An aspartate on a helix of the target, flanked by other acidic side chains, lay beneath the first helix of an 89-residue minibinder. The target was a barstar (barnase inhibitor) domain-containing protein from Eubacteriales. Every structure and binding outcome described here was computed rather than measured.

Target sequence: MKKTKEMIIDVADERYLYGFYELLIKQLELPNTTGRNLDGIDDFLEEPWEEDRVVRFINVSKTNDDIRNEIKDVIRMFEHVKEFQNRCGNKFTWTVEQ

Starting binder: SEENLSEAELVKRRVQLRRELIERIEKALVKLIKSGKSEEEAIKIAKEEAKEFVAKIPNPELREALEAIQERIVVAMAKGAYKRAEENQ

A model of the two together, with the target as the first chain:
């Protein structure tokens, strides 16, 4: 049975994009060398996984508009990762929780 | 030419080439499943397809990057494609 890895992105205390990307890279378990931008993260996520993954963005109402808008851009990038991983037999989903 | 790409350009180009490779593998797998090939046989054939695509990449850094992952991609995609074909029977 394939396990599902849950990854929690708690943005309650995030106010700046650099800190948000540091959190994102940490919680997505990406290498420290990952570029702190959408293209860099996408590059590492578009490699075959051995598991399904779920990302939960939580406390989204407790951060600011800059972070909430950036989450939308991350999710647009996540759609590309989802297409890739589906072709590799892996499910990738996410939720946005206030 | 792709000879003097910045680090940022290399990242973007690597993702683009990976997506092109994936499209070619997907097309090959569709045909192999329709022709009744086994998963093992399809992997062998699709690996050759991936190898031909990657060998034509002019930039050696990009070529080496895709060479490192191409077989993993083929195996993963074949596993997924054959599972979906089985579920649709």
């Amino acid at each position: 049975m394939k396990k599902t890895k849950e990854m929690i992105i708690d943005v309650a205390d995030e106010r700046y994009l650099y800190g948000f990307y540091e959190l994102l890279i940490k919680q997505l378990e990406l290498p420290n060398t990952t570029g702190r931008n959408l293209d860099g993260i996408d590059d590492f996520l578009e490699e075959p996984w051995e598991e399904d993954r779920v990302v939960r963005f939580i406390n989204v109402s407790k951060t600011n508009d800059d972070i909430r808008n950036e989450i939308k851009d991350v999710i647009r990038m996540f759609e590309h990762v989802k297409e890739f991983q589906n072709r590799c037999g892996n499910k990738f989903t996410w939720t946005v929780e206030q | 030419s792709e000879e003097n790409l910045s680090e940022a350009e290399l990242v973007k180009r690597r993702v683009q080439l990976r997506r092109e490779l994936i499209e070619r593998i997907e097309k090959a797998l569709v045909k192999l499943i329709k022709s009744g090939k086994s998963e093992e046989e399809a992997i062998k054939i699709a690996k050759e397809e991936a190898k031909e695509f990657v060998a034509k990449i002019p930039n050696p850094e990009l070529r080496e990057a895709l060479e490192a992952i191409q077989e993993r991609i083929v195996v993963a995609m074949a596993k997924g494609a054959y599972k979906r074909a089985e579920e649709n029977q």

That aspartate, Asp43, formed an acidic patch with the target's Asp39, Asp42 and Glu46. The binder's third helix lay against target Pro48, Arg87 and Cys88. Each mutant was made from the best binder so far, the incumbent, and compared with it.

## Position 15

With isoleucine in place of Val15, predicted affinity went up. Valine, on the first helix, had rested against target Asp43, whereas isoleucine also reached Asp39 and Asp42. Its extra carbon probably improved the fit along the target helix. This mutant became the incumbent.

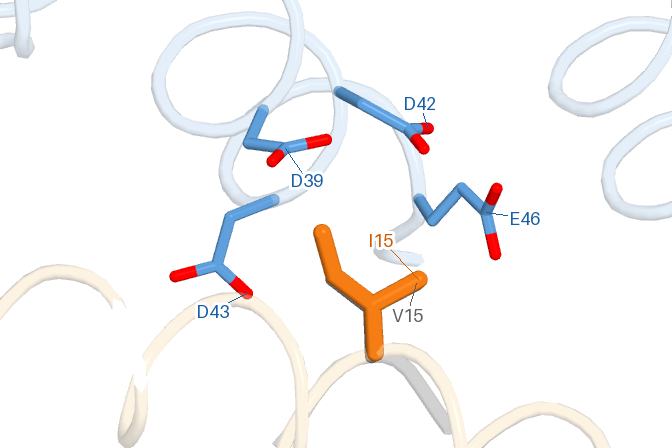
Isoleucine (orange) in place of Val15 (gray), with target Asp39, Asp42, Asp43 and Glu46 in blue. Dashes in these pictures mark polar contacts in a single prediction; the text goes by what most predictions agree on, which may be fewer bonds.

## Positions 18, 76 and 84

Asparagine in place of Arg18, serine in place of Ala76 and leucine in place of Arg84 together seemed to hurt predicted binding badly. No reliable complex emerged. Arg18 had formed a salt bridge with target Asp43 and hydrogen bonds to the target backbone, Ala76 had touched target Pro48 and Cys88, and Arg84 had bonded to the backbone of target Asn86. No single change could be blamed.

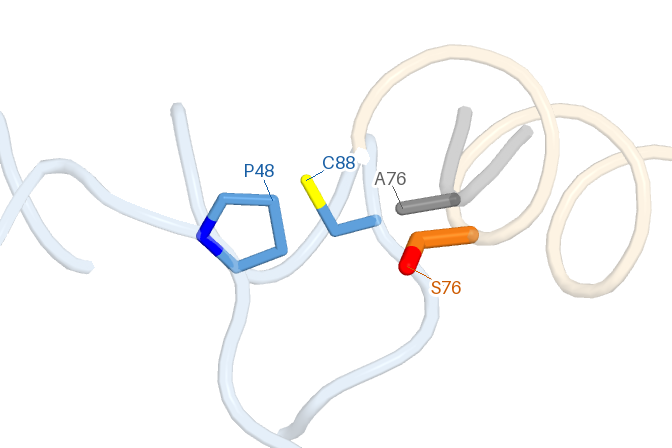
Serine in place of Ala76, with target Pro48 and Cys88.

## Position 76

In the modelled complex, methionine in place of Ala76 was an affinity-reducing change. Both side chains met target Pro48 and Cys88 from the third helix, so the contacts did not explain the loss. The space may have suited a small residue.

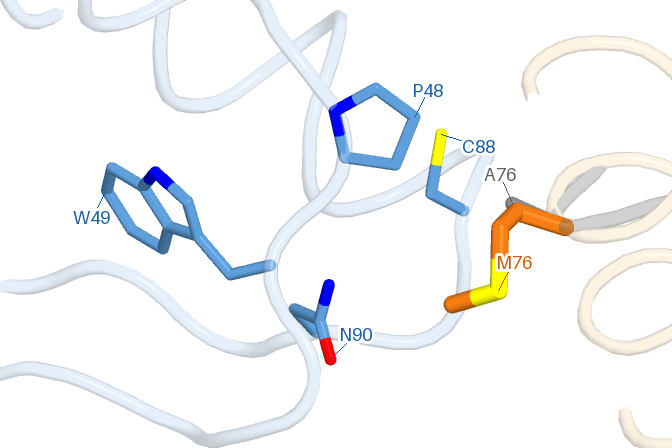
Methionine in place of Ala76, with target Pro48, Trp49, Cys88 and Asn90.

## Position 72

Serine in place of Arg72 lowered predicted affinity. From the third helix, arginine had paired with target Glu47 and donated a hydrogen bond to the backbone of Pro48. Serine only grazed that proline, and probably lacked the reach or charge to engage this acidic loop.

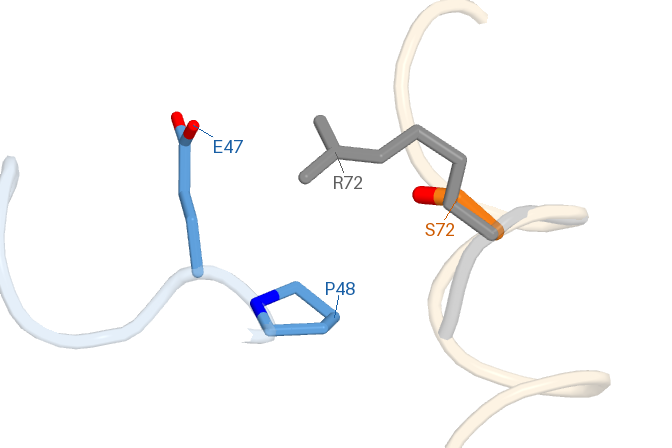
Serine in place of Arg72, with target Glu47 and Pro48.

## Position 19

Asparagine in place of Arg19 appeared to weaken modelled binding greatly. This first-helix arginine had formed salt bridges with target Asp42 and Glu46 and leaned on His80, while the short, neutral amide scarcely reached Glu46 or His80. Elsewhere, binder Arg18 gained a bridge to target Glu46, and binder Arg72 lost its hydrogen bond to target Pro48.

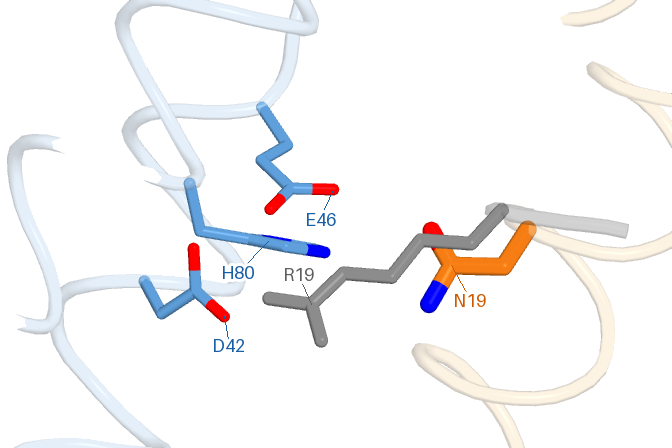
Asparagine in place of Arg19, with target Asp42, Glu46 and His80.

## Position 19 again

Phenylalanine in place of Arg19 was computed to be a strongly affinity-reducing change, and the binder could not be placed with confidence. An aromatic ring offers bulk but cannot form salt bridges. Taken with the asparagine result, this suggested that target Asp42 and Glu46 called for a long, positive partner.

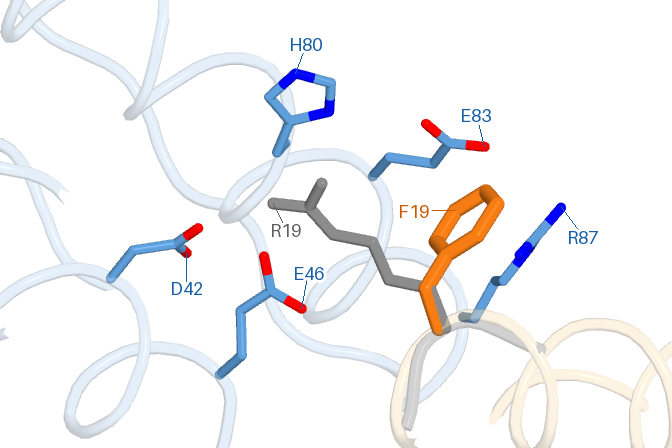
Phenylalanine in place of Arg19, laid onto the incumbent's pose, with target Asp42, Glu46, His80, Glu83 and Arg87.

## Position 76 again

With tyrosine in place of Ala76, predicted affinity went down. The ring kept alanine's contacts with target Pro48 and Cys88 and added packing and a hydrogen bond with Glu50. Binder Arg18 also gained a salt bridge to target Glu46, and binder Arg72 settled against target Pro48. These gains left the decline unexplained, although tyrosine and methionine together hinted that bulk was unwelcome here.

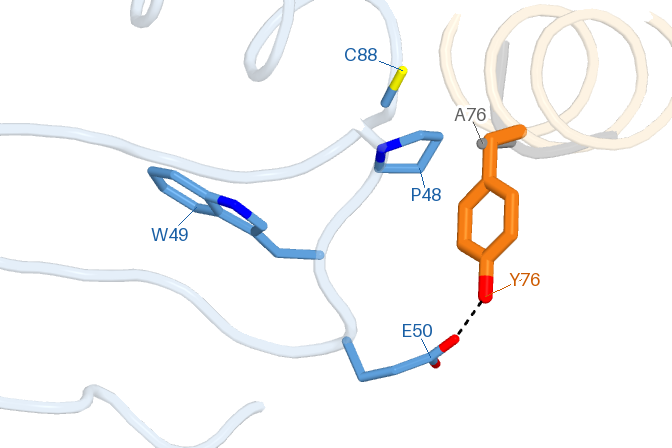
Tyrosine in place of Ala76, with target Pro48, Trp49, Glu50 and Cys88.

## Position 26

Aspartate in place of Glu26 seemed neutral for predicted binding. Either acid merely brushed target Arg87 from the first helix, so shortening the side chain presumably cost little. The incumbent kept its glutamate.

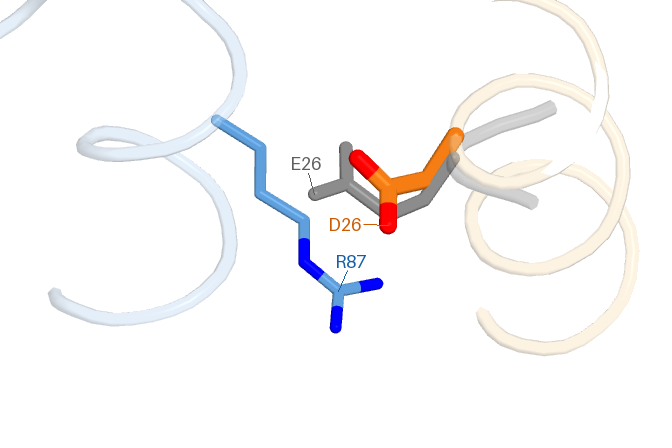
Aspartate in place of Glu26, with target Arg87.

## Position 72 again

In the modelled complex, lysine in place of Arg72 was an affinity-neutral change, and it was not retained. Lysine lay against target Pro48 without arginine's backbone hydrogen bond or its salt bridge to target Glu47. Those bonds therefore looked dispensable, provided the side chain, unlike serine, remained long and positive.

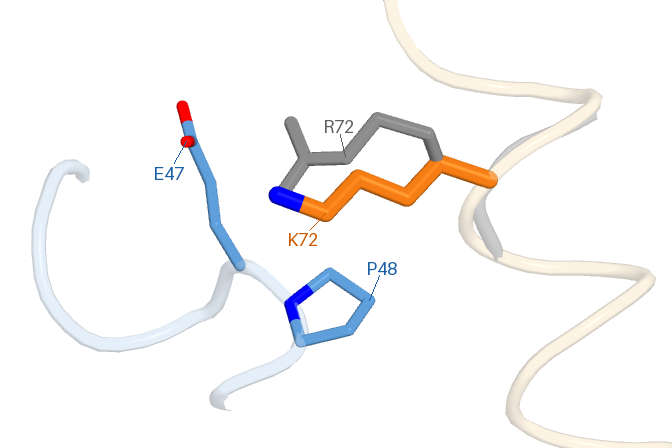
Lysine in place of Arg72, with target Glu47 and Pro48.

## Position 18

Histidine in place of Arg18 sent predicted affinity sharply down. The ring kept the packing and backbone hydrogen bond with target Glu46 and touched Phe84, but lost the salt bridge and backbone bond to Asp43. Binder Ile15 also parted from target Asp42. Shorter and mostly uncharged at neutral pH, histidine was probably a poor match for the acidic patch.

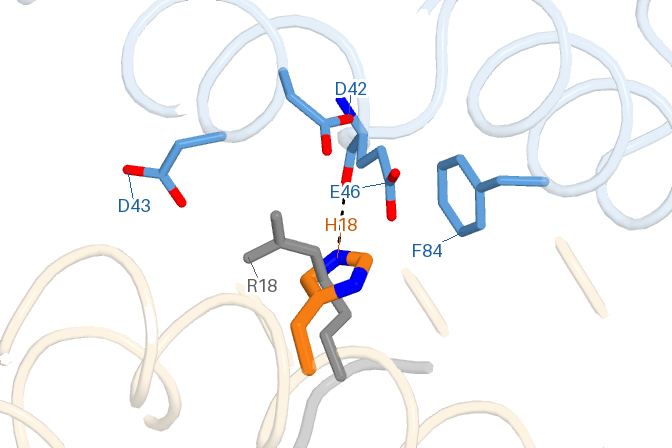
Histidine in place of Arg18, with target Asp42, Asp43, Glu46 and Phe84.

## Position 80

Alanine in place of Gly80 seemed to help predicted binding. Both residues only skimmed target Arg87, Cys88 and Gly89, and the new contacts arose elsewhere. Binder Arg18 met target Phe84, binder Glu26 formed a salt bridge with target Arg87, and binder Ile69 reached target Pro48. Alanine favors helices more than glycine does, so it may have steadied the third helix. This mutant became the incumbent, carrying Ile15 and Ala80.

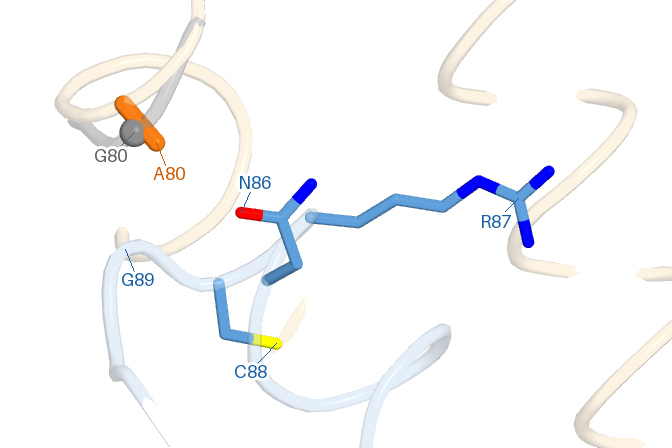
Alanine in place of Gly80, with target Asn86, Arg87, Cys88 and Gly89.

## Positions 14, 18 and 23

Methionine in place of Arg14, asparagine in place of Arg18 and proline in place of Glu23 were jointly predicted to be strongly affinity-reducing. No dependable binding geometry was found. The arginines had paired with target Asp43, and the glutamate with target Arg87. All these charges were removed, and proline may also have distorted the first helix, but the effects could not be separated.

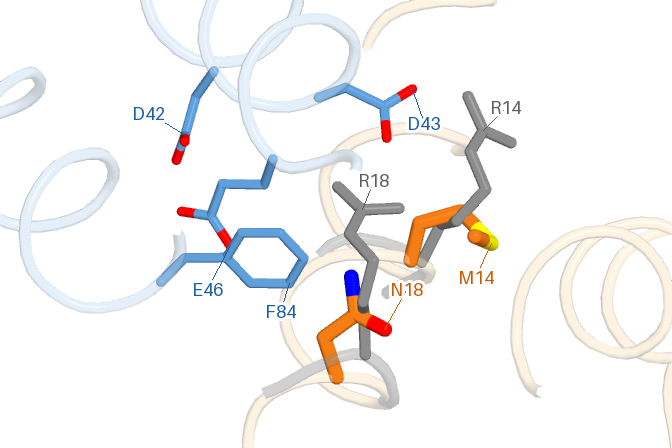
Asparagine in place of Arg18 and methionine in place of Arg14, laid onto the incumbent's pose, with target Asp42, Asp43, Glu46 and Phe84.

## Position 77

With lysine in place of Met77, predicted affinity fell steeply, and the binder's placement became uncertain. Methionine, on the third helix, had nestled against target Arg87. Lysine probably brought a positive charge beside that arginine, where a nonpolar chain had fitted.

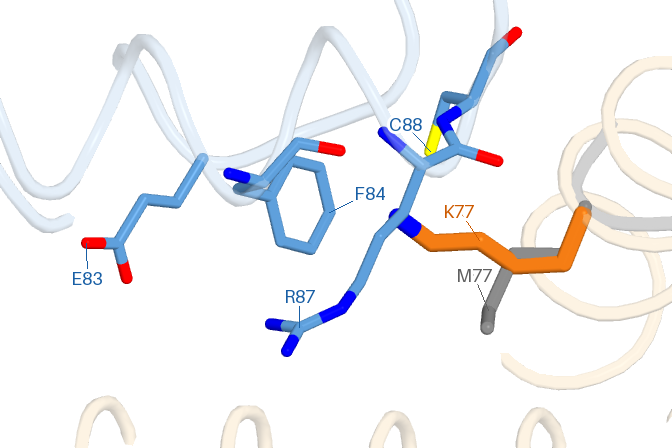
Lysine in place of Met77, laid onto the incumbent's pose, with target Glu83, Phe84, Arg87 and Cys88.

## Position 14

Glutamate in place of Arg14 appeared to hurt computed binding severely. The salt bridge from the first helix to target Asp43 gave way to negative charges lying close together. Attraction had most likely turned into repulsion.

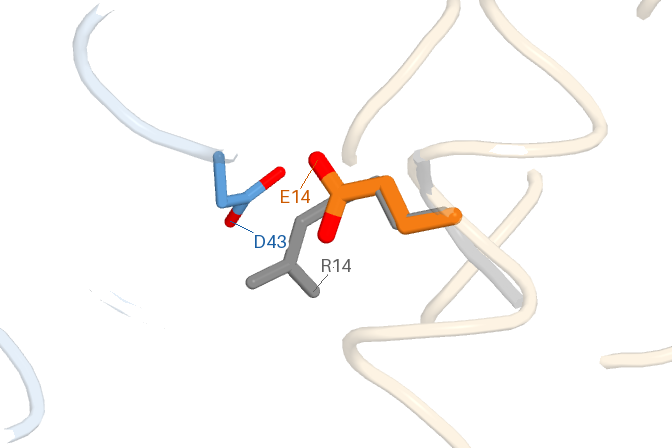
Glutamate in place of Arg14, with target Asp43.

## Position 23

For the modelled complex, lysine in place of Glu23 was an affinity-neutral change, and the incumbent stood. The salt bridge to target Arg87 disappeared, and lysine found no lasting partner. That bridge apparently mattered little, perhaps because the incumbent's Glu26 also paired with the same arginine.

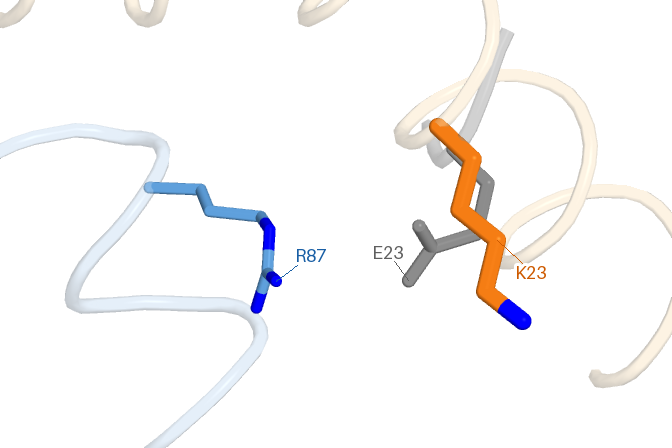
Lysine in place of Glu23, with target Arg87.

## Position 18 again

Histidine in place of Arg18, now in a binder carrying Ala80, again lowered predicted affinity greatly. Histidine held on to target Glu46 and Phe84 but lost the bonds to Asp43. A new contact between binder Ala80 and target Cys88 evidently did not compensate.

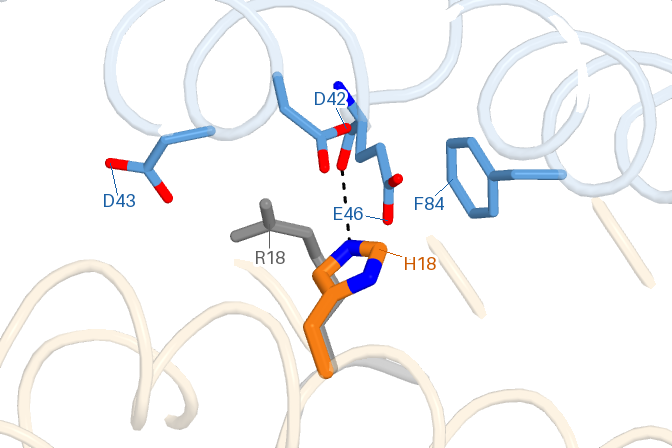
Histidine in place of Arg18, with target Asp42, Asp43, Glu46 and Phe84.

## Positions 18, 22 and 69

Lysine in place of Arg18, alanine in place of Ile22 and leucine in place of Ile69 together seemed to help predicted binding. Lysine preserved the salt bridge to target Asp43 and the hydrogen bonds to the backbone of Asp43 and Glu46. It gave up packing against target Glu46 and Phe84 but added a bridge to Glu47.

On the first helix, Ala22 kept contact with target Phe84 and lost Arg87. On the third, Leu69 kept target Glu47 and lost Pro48. Binder Arg19 gained packing against target Glu46. No change could be credited alone, and all were carried into the new incumbent.

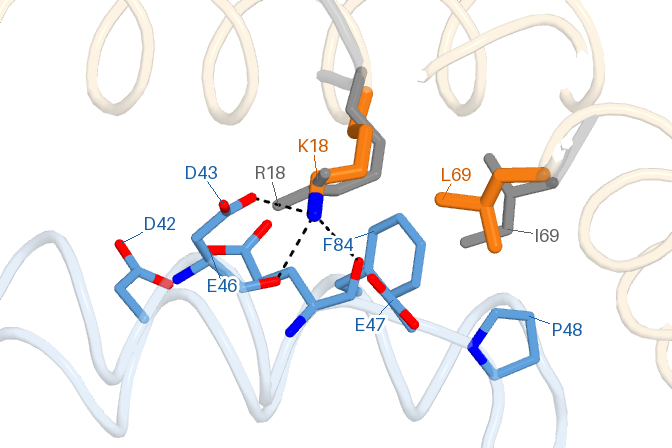
Lysine in place of Arg18 and leucine in place of Ile69, with target Asp42, Asp43, Glu46, Glu47, Pro48 and Phe84.

## What the predictions favored

That last mutant was the best design overall. Carrying Ile15, Lys18, Ala22, Leu69 and Ala80, it was predicted to bind far better than the starting binder.

Final binder: SEENLSEAELVKRRIQLKRELAERIEKALVKLIKSGKSEEEAIKIAKEEAKEFVAKIPNPELREALEALQERIVVAMAKAAYKRAEENQ

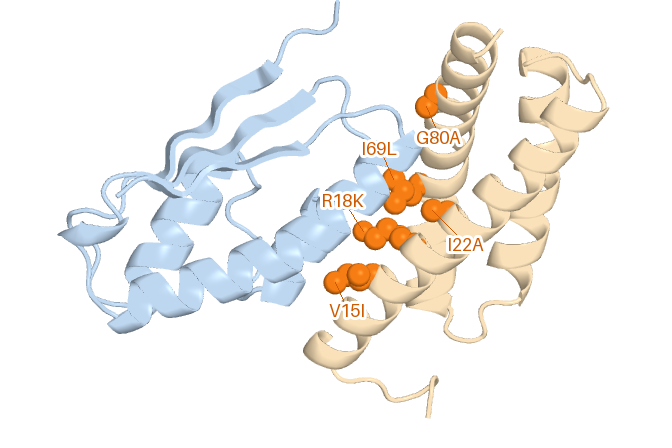
The final complex, with the target pale blue, the binder pale orange and the side chains that differ from the start as orange spheres.

The predictions favored long, positive side chains at binder positions 14, 18 and 19, facing target Asp42, Asp43 and Glu46. Arginine served at each, and lysine served at 18 in the company of other changes. Among these charges, isoleucine fitted position 15 better than valine. On the third helix, the preferred residues were arginine or lysine at 72, a small alanine at 76, a nonpolar methionine at 77 and alanine over glycine at 80. Positions 23 and 26 tolerated the changes tried.

The changes to avoid, by the same predictions, were an acid at 14, histidine at 18, neutral residues at 19, serine at 72 and bulk at 76, even when it added contacts. Positive charge suited the acidic patch but was disfavored at position 77, beside the target's Arg87.